The target is CB1 cannabinoid receptor-interacting protein 1 from Neoheterodontei, possibly a single domain of it. The site spans strands and loops, where hydrophobic side chains lie among charged ones.

Target sequence: MIPNLNMSIRIFKVDGATPIHMKPDGKRFQQAFTLKLNKDTDHVMAFNLRPATCIRKLMVNGELHKLELVKGKANDEEMDGRTYRTLFTTKGFELTKSGKRREILILIELENGVYMKVTLQCKVYAPGDKSHAQWGDKLSMIDMNCSLDPAHNYITILKEKYL

Starting nanobody (VHH) sequence: EVQLVESGGGLVQPGGSLRLSCAASGFIFILFSMSWVRQAPGKGLEWIGRILVSGSTSYNPSLKSLVTISRDNSKNTLYLQMNSLRAEDTATYYCARSDVFDDEASDGIGDLAYWGQGTTVTVSS

Predicted starting complex, target first:
Amino acid sequence: MIPNLNMSIRIFKVDGATPIHMKPDGKRFQQAFTLKLNKDTDHVMAFNLRPATCIRKLMVNGELHKLELVKGKANDEEMDGRTYRTLFTTKGFELTKSGKRREILILIELENGVYMKVTLQCKVYAPGDKSHAQWGDKLSMIDMNCSLDPAHNYITILKEKYL
Amino acid sequence: EVQLVESGGGLVQPGGSLRLSCAASGFIFILFSMSWVRQAPGKGLEWIGRILVSGSTSYNPSLKSLVTISRDNSKNTLYLQMNSLRAEDTATYYCARSDVFDDEASDGIGDLAYWGQGTTVTVSS
Repeated sequence: MIPNLNMSIRIFKVDGATPIHMKPDGKRFQQAFTLKLNKDTDHVMAFNLRPATCIRKLMVNGELHKLELVKGKANDEEMDGRTYRTLFTTKGFELTKSGKRREILILIELENGVYMKVTLQCKVYAPGDKSHAQWGDKLSMIDMNCSLDPAHNYITILKEKYL
Repeated sequence: EVQLVESGGGLVQPGGSLRLSCAASGFIFILFSMSWVRQAPGKGLEWIGRILVSGSTSYNPSLKSLVTISRDNSKNTLYLQMNSLRAEDTATYYCARSDVFDDEASDGIGDLAYWGQGTTVTVSS
């Protein structure tokens, strides 16, 4: 049972371990922040779950993703958490037209048949674009405070912070 | 299952060069930092260096002039180039996977979750 769950998501480019950027978008779009991504780019997407919670399956935009469990350091004071990594690619993404945004739907099956949905908003720029794609704040992580909805066996996100 | 298989060891003369390879399988290689460690006969483990997800490297200061670590993500392979070898470089050389992120503190050998079985290098005239 997972009555209270904290989940964080980190996303950075494999090449150079380079952070991705974000900008606030106000009320004009479904999400308050827009992640700025380059087309044809591989990323590390990492999930940290507290308390330690198993992810059984990860779907990103309808595609099953392989999760790699990260074995923590022996002296890590966060031994009660669990971290996974997956490869997230923007290969096959279309460039985002002016004034538009794209959603990334993340569906997470946790232990005990519990499900969680995270929707990210992004804008996709040309491969290697270093001007428009790198304008804005660097994304360190997306931190989510969550609770189990016992009536429907899914996780509700109570608060999220883009840091 | 995580597998790391080292190869390229053997006999080499003092002053010679050798390149070791580590073939990785059973995990998504590009998501992880990788390290080389060695153990001379009758001695403890000695960390050689590592290559991060980003491609950045760091080395044991006492070995920095002798070694270069590289990776080929398309081949899931880690490399150790050794030059100007000395008899004291005789050791079993291990490839290992580090689960620490690039921006996290590392304490070298203590962070290495998975190890290969090693390849032996002998430096002798």

Residues are numbered sequentially along each chain, without an antibody numbering scheme. All structures and effects on binding are computed predictions, not measurements. Each trial mutates the template, meaning the best binder design so far, and is compared with it.

What does p.Asp99Ser do in CDR3?

The variant is expected to be a far weaker binder. Asp99 rests against target Val70 and Lys71 and hydrogen-bonds to the Lys71 backbone, while its own backbone bonds to target Arg85. With serine, the nanobody cannot be placed reliably, perhaps because the shorter side chain fails to reach that loop.

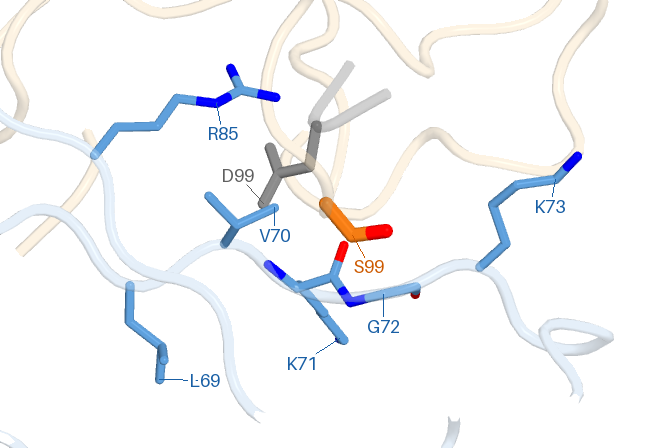
The p.Asp99Ser mutation is overlaid on the template's pose near target Val70, Lys71 and Arg85, with the old side chain gray, the new one orange and target residues blue. Dashes in these pictures mark polar contacts in a single prediction; the text counts only contacts that most of the models share.

How does p.Phe32Tyr/p.Asp103Gln compare with the template?

It is predicted to be strongly deleterious. In the template, CDR1 Phe32 lies against target Glu68 and Arg85, and CDR3 Asp103 forms a salt bridge with target Arg10. The variant has no dependable binding geometry. The added hydroxyl, the lost charge or both could be responsible.

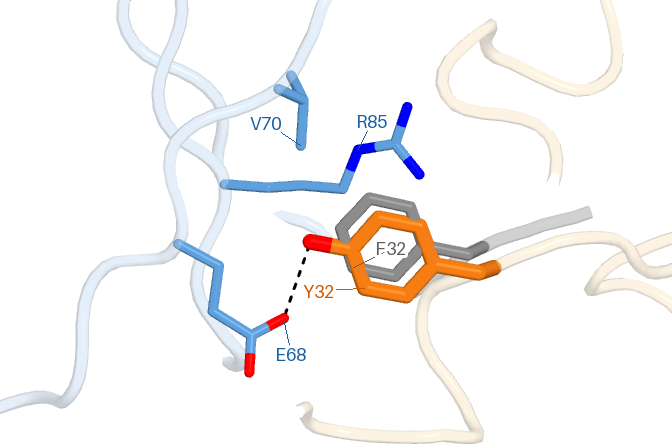
The p.Phe32Tyr mutation is shown with target Glu68, Val70 and Arg85.

What follows from p.Val53Ile/p.Asp99Glu?

This variant is expected to be a stronger binder and becomes the template. In CDR2, Val53 sits against target Val14, whereas Ile53 only grazes Val14, Val44 and Arg85. Glu99 keeps the hydrogen bonds of aspartate but loses contact with target Val70. Elsewhere, binder Phe101 gains contact with target Val44, and binder Asp107 forms a salt bridge with target Lys73. A small CDR3 adjustment may help, but neither mutation can be credited alone.

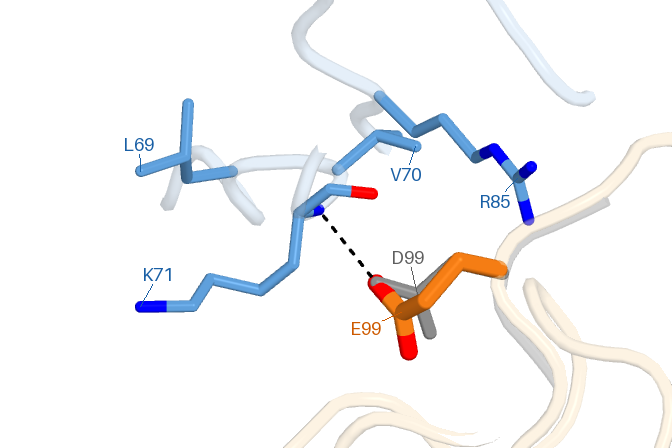
Target Val70, Lys71 and Arg85 are drawn around p.Asp99Glu.

What is the effect of p.Ser54Asp/p.Asp107Gln?

The pair is predicted to be deleterious. CDR2 Ser54 touches target Gly16 and Ala17, but aspartate retains only Gly16. In CDR3, Gln107 gives up the salt bridge to target Lys73 and finds no lasting partner. Either loss could matter.

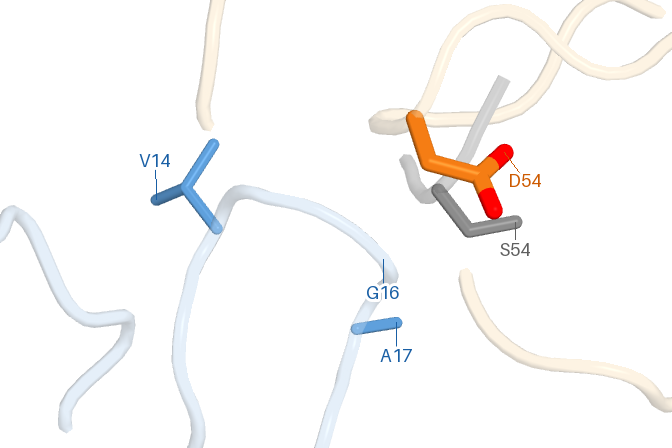
The p.Ser54Asp mutation appears beside target Val14, Gly16 and Ala17.

How does p.Phe32Gln fare?

A much weaker binder is expected. The ring that lay against target Glu68 and Arg85 is gone, and the pose becomes uncertain. Although these neighbors are charged, their side chains include hydrocarbon stretches, which may suit a flat nonpolar ring better than a flexible amide.

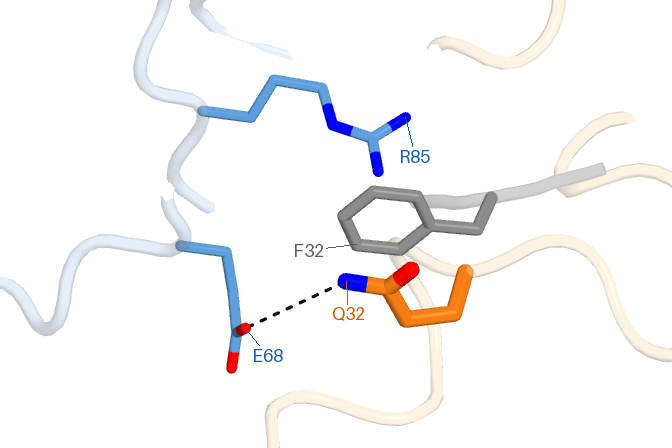
Target Glu68 and Arg85 are shown with p.Phe32Gln.

What happens with p.Ser54Trp/p.Arg97Met?

The combination is predicted to be highly deleterious. In the template, Ser54 fits against target Gly16 and Ala17, while CDR3 Arg97 just brushes target Glu68 and Leu69. No convincing complex emerges for the variant. Tryptophan may crowd the target loop, though removing the arginine could also contribute.

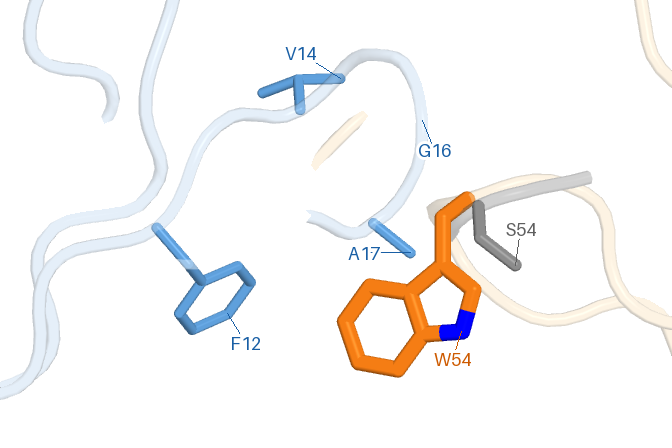
The p.Ser54Trp mutation is drawn with target Phe12, Val14, Gly16 and Ala17.

Where does p.Leu31Asp/p.Glu99Asp leave the design?

It is expected to be a far weaker binder. CDR1 Leu31 nestles against target Val44, Arg85 and Thr86, with a backbone hydrogen bond to Arg85, and binder Glu99 holds target Lys71. The variant cannot be positioned with confidence. Since the starting design accommodates Asp99, the likelier cause is a charge replacing the hydrophobic leucine.

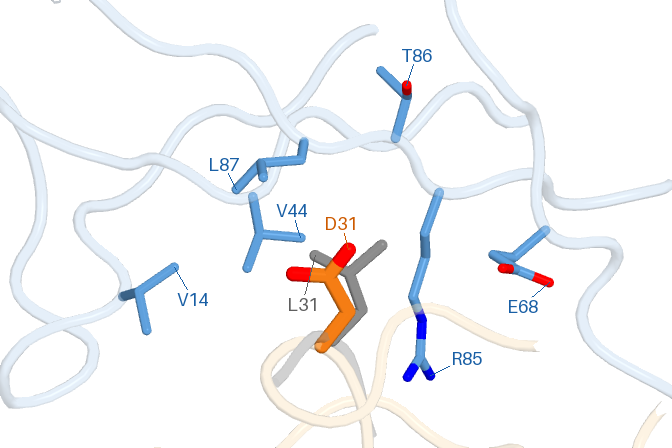
The p.Leu31Asp mutation is overlaid on the template's pose near target Val44, Arg85, Thr86 and Leu87.

What about p.Glu99Asp/p.Ala113Ser?

These CDR3 mutations are predicted to be neutral together, and the template stays. Asp99 keeps the hydrogen bonds and regains target Val70, while Ser113 touches target Lys71 as alanine does. The salt bridge from binder Asp107 to target Lys73 disappears. This suggests that the bridge is dispensable and that either acidic residue can serve at position 99.

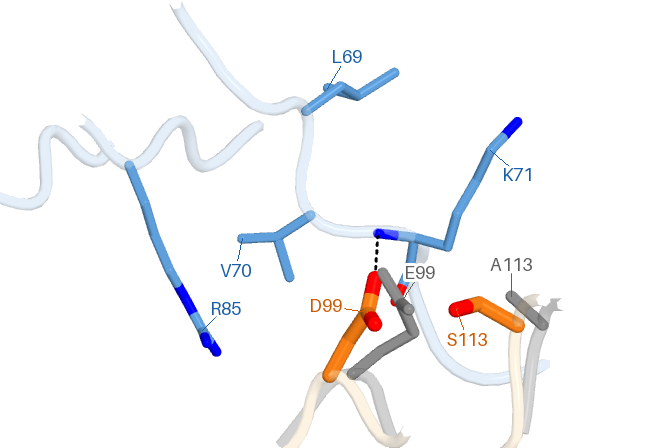
Target Leu69, Val70, Lys71 and Arg85 accompany p.Glu99Asp/p.Ala113Ser.

How does the design respond to p.Leu31Arg/p.Phe101Val?

The predicted effect is strongly deleterious. In the template, Leu31 and CDR3 Phe101 both contact target Val44 and Arg85, and Phe101 also reaches target Arg10 and Phe12. The variant has no trustworthy pose. The new arginine may be repelled by target Arg85, and valine may be too short, but their effects cannot be separated.

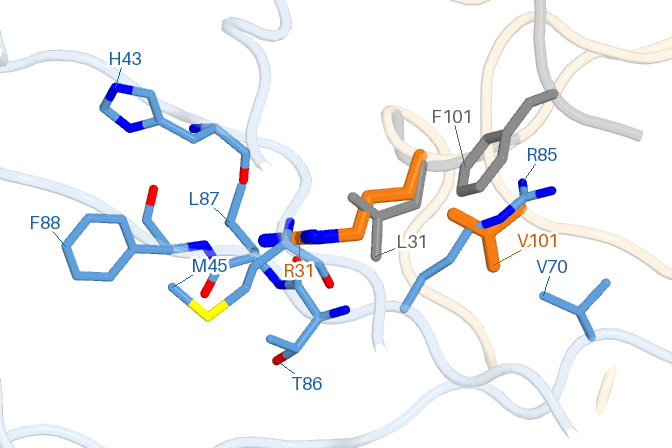
The p.Leu31Arg/p.Phe101Val variant is overlaid on the template's pose near target Val70, Arg85, Thr86 and Leu87.

What does p.Phe101Leu do?

It is predicted to be beneficial and joins the template. Leucine keeps target Phe12 and Arg85 while giving up Arg10 and Val44. Meanwhile, binder Ile53 settles against target Val14, and binder Asp102 against target Ala17. A smaller side chain that is still hydrophobic may let its neighbors fit more closely.

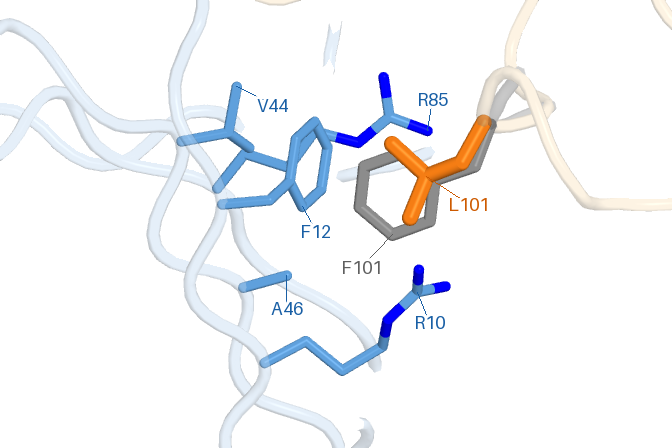
The p.Phe101Leu mutation is shown among target Arg10, Phe12, Val44 and Arg85.

What comes of p.Ser98Lys/p.Leu101Phe?

The result is expected to be a weaker binder. Neither serine nor lysine at CDR3 position 98 engages the target consistently. Phenylalanine adds contacts with target Arg10, Val44 and Ala46, but those just gained by binder Ile53 and Asp102 vanish. This mirrors the previous trial and points to the ring, although lysine may contribute.

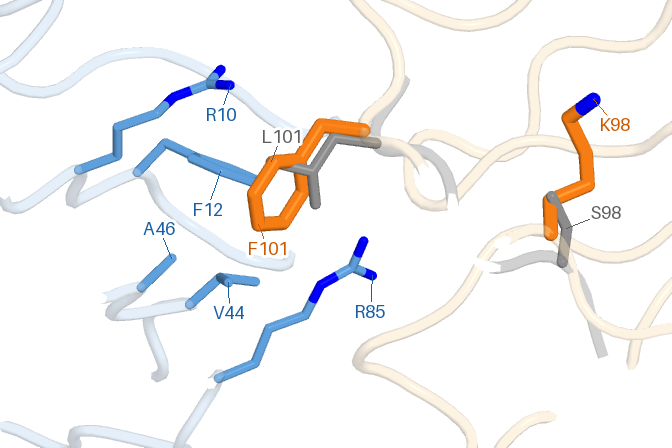
The p.Ser98Lys/p.Leu101Phe variant appears with target Arg10, Phe12, Val44, Ala46 and Arg85.

How does p.Ser54Gly/p.Ala113Gly compare?

A stronger binder is expected, and both mutations are carried forward. Ser54's packing against target Gly16 and Ala17 gives way to a hydrogen bond between the Gly54 and Gly16 backbones. Likewise, Gly113 replaces alanine's packing against target Lys71 with a hydrogen bond from its backbone. Binder Leu101 gains target Arg10, while binder Arg97 loses a hydrogen bond to the target Leu69 backbone. Glycine may let the main chain approach more closely, though each mutation's share is unknown.

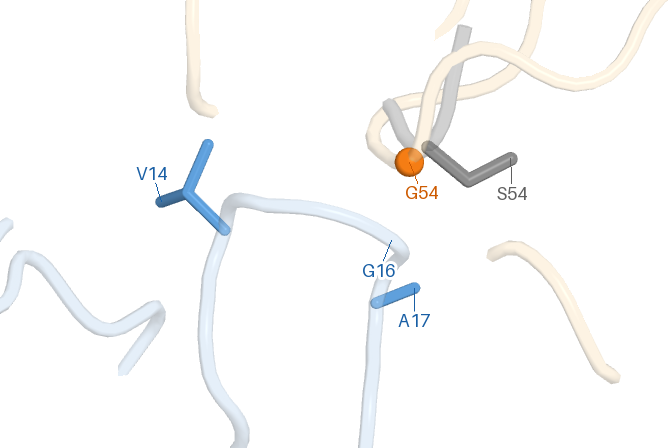
Target Val14, Gly16 and Ala17 are drawn beside p.Ser54Gly.

What is the outcome of p.Ile28Tyr/p.Phe32His in CDR1?

It is predicted to be severely deleterious. Tyr28 retains isoleucine's contacts with target Lys66 and Glu68, adding Leu87 and a hydrogen bond to the Lys66 backbone. His32 hydrogen-bonds to target Glu68 and Arg85 in place of phenylalanine's packing, and binder Val100 gains target Lys73. These added contacts do not explain the result. Losing Phe32 is a plausible cause, consistent with the earlier replacements there.

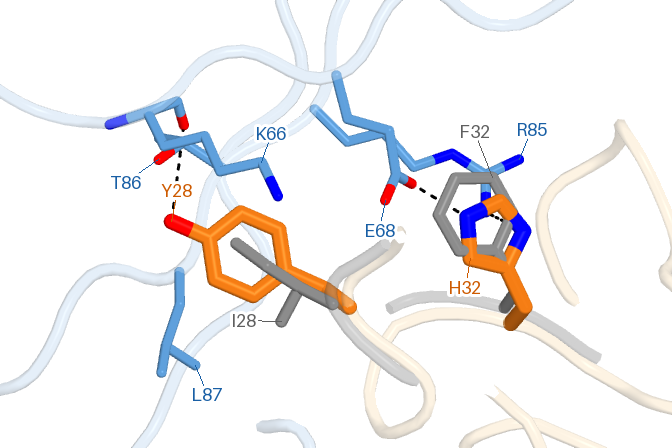
The p.Ile28Tyr/p.Phe32His pair is shown with target Lys66, Glu68, Arg85 and Leu87.

How does p.Ile28His/p.Arg97Ile fare?

This variant is expected to be a much weaker binder. In the template, Ile28 lies along target Lys66 and Glu68, and Arg97 only skims target Leu69 and Lys71. The variant's placement is unreliable. Histidine may pack poorly, or Arg97 may support the shape of CDR3 in a way its target contacts do not reveal.

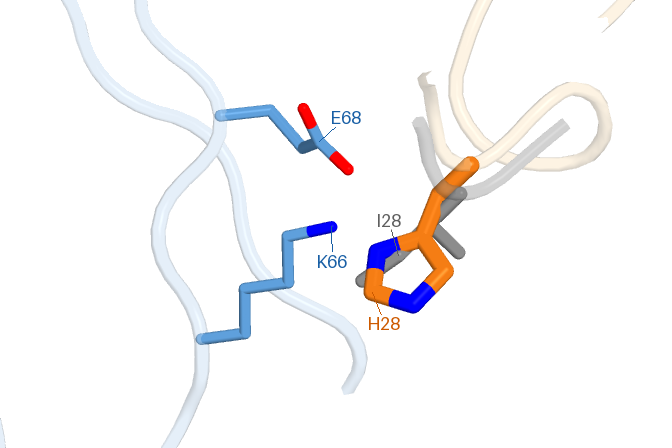
The p.Ile28His mutation is drawn next to target Lys66 and Glu68.

What does p.Ile28Leu change?

The mutation is predicted to be neutral, so the template keeps isoleucine. Leucine preserves both the packing against target Lys66 and Glu68 and the backbone hydrogen bond to Glu68. Either aliphatic shape appears to fit.

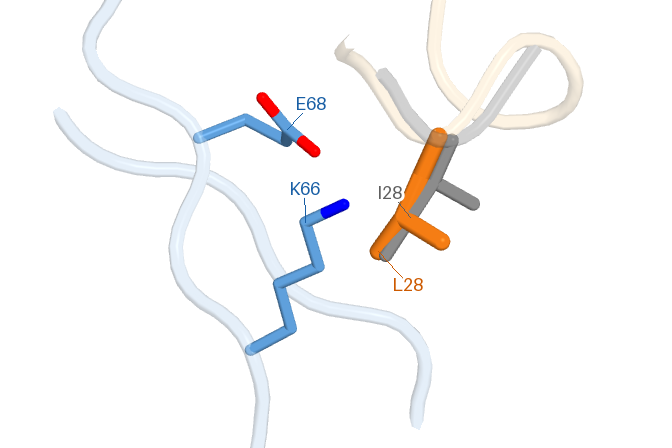
Target Lys66 and Glu68 are shown beside p.Ile28Leu.

The best design overall carries p.Val53Ile/p.Ser54Gly/p.Asp99Glu/p.Phe101Leu/p.Ala113Gly. It is expected to be a far stronger binder than the starting nanobody, and its interface is modelled with confidence.

Final sequence: EVQLVESGGGLVQPGGSLRLSCAASGFIFILFSMSWVRQAPGKGLEWIGRILIGGSTSYNPSLKSLVTISRDNSKNTLYLQMNSLRAEDTATYYCARSEVLDDEASDGIGDLGYWGQGTTVTVSS

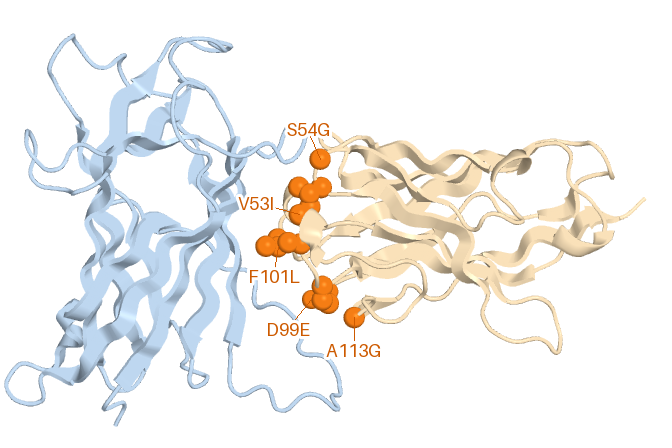
The whole final complex shows the target in pale blue and the binder in pale orange, with side chains that differ from the start as orange spheres.

Against this target, the predictions favor a hydrophobic CDR1. Binder Ile30 covers target Val14 and Leu87, binder Leu31 sits against target Val44 and Arg85 through Leu87, and binder Phe32 lies on target Glu68 and Arg85. Binder position 28 accepts isoleucine or leucine.

In CDR3, they favor glutamate or aspartate at position 99 to reach the target Lys71 backbone, and leucine over phenylalanine at 101, beside target Phe12 and Arg85. Binder Asp103 retains its salt bridge with target Arg10, although it is never tested alone. Glycines at binder positions 54 and 113 are favored as a pair, offering backbone hydrogen bonds to the target loops, while binder Ile53 lies against target Phe12 and Val14.

The predictions argue against serine at binder position 99 and polar replacements for Phe32. With less certainty, because the mutations come in pairs, they also discourage a charge at 31, bulk or negative charge at 54, and replacing Arg97. Overall, they favor close nonpolar fit and backbone hydrogen bonds over simply adding side-chain contacts.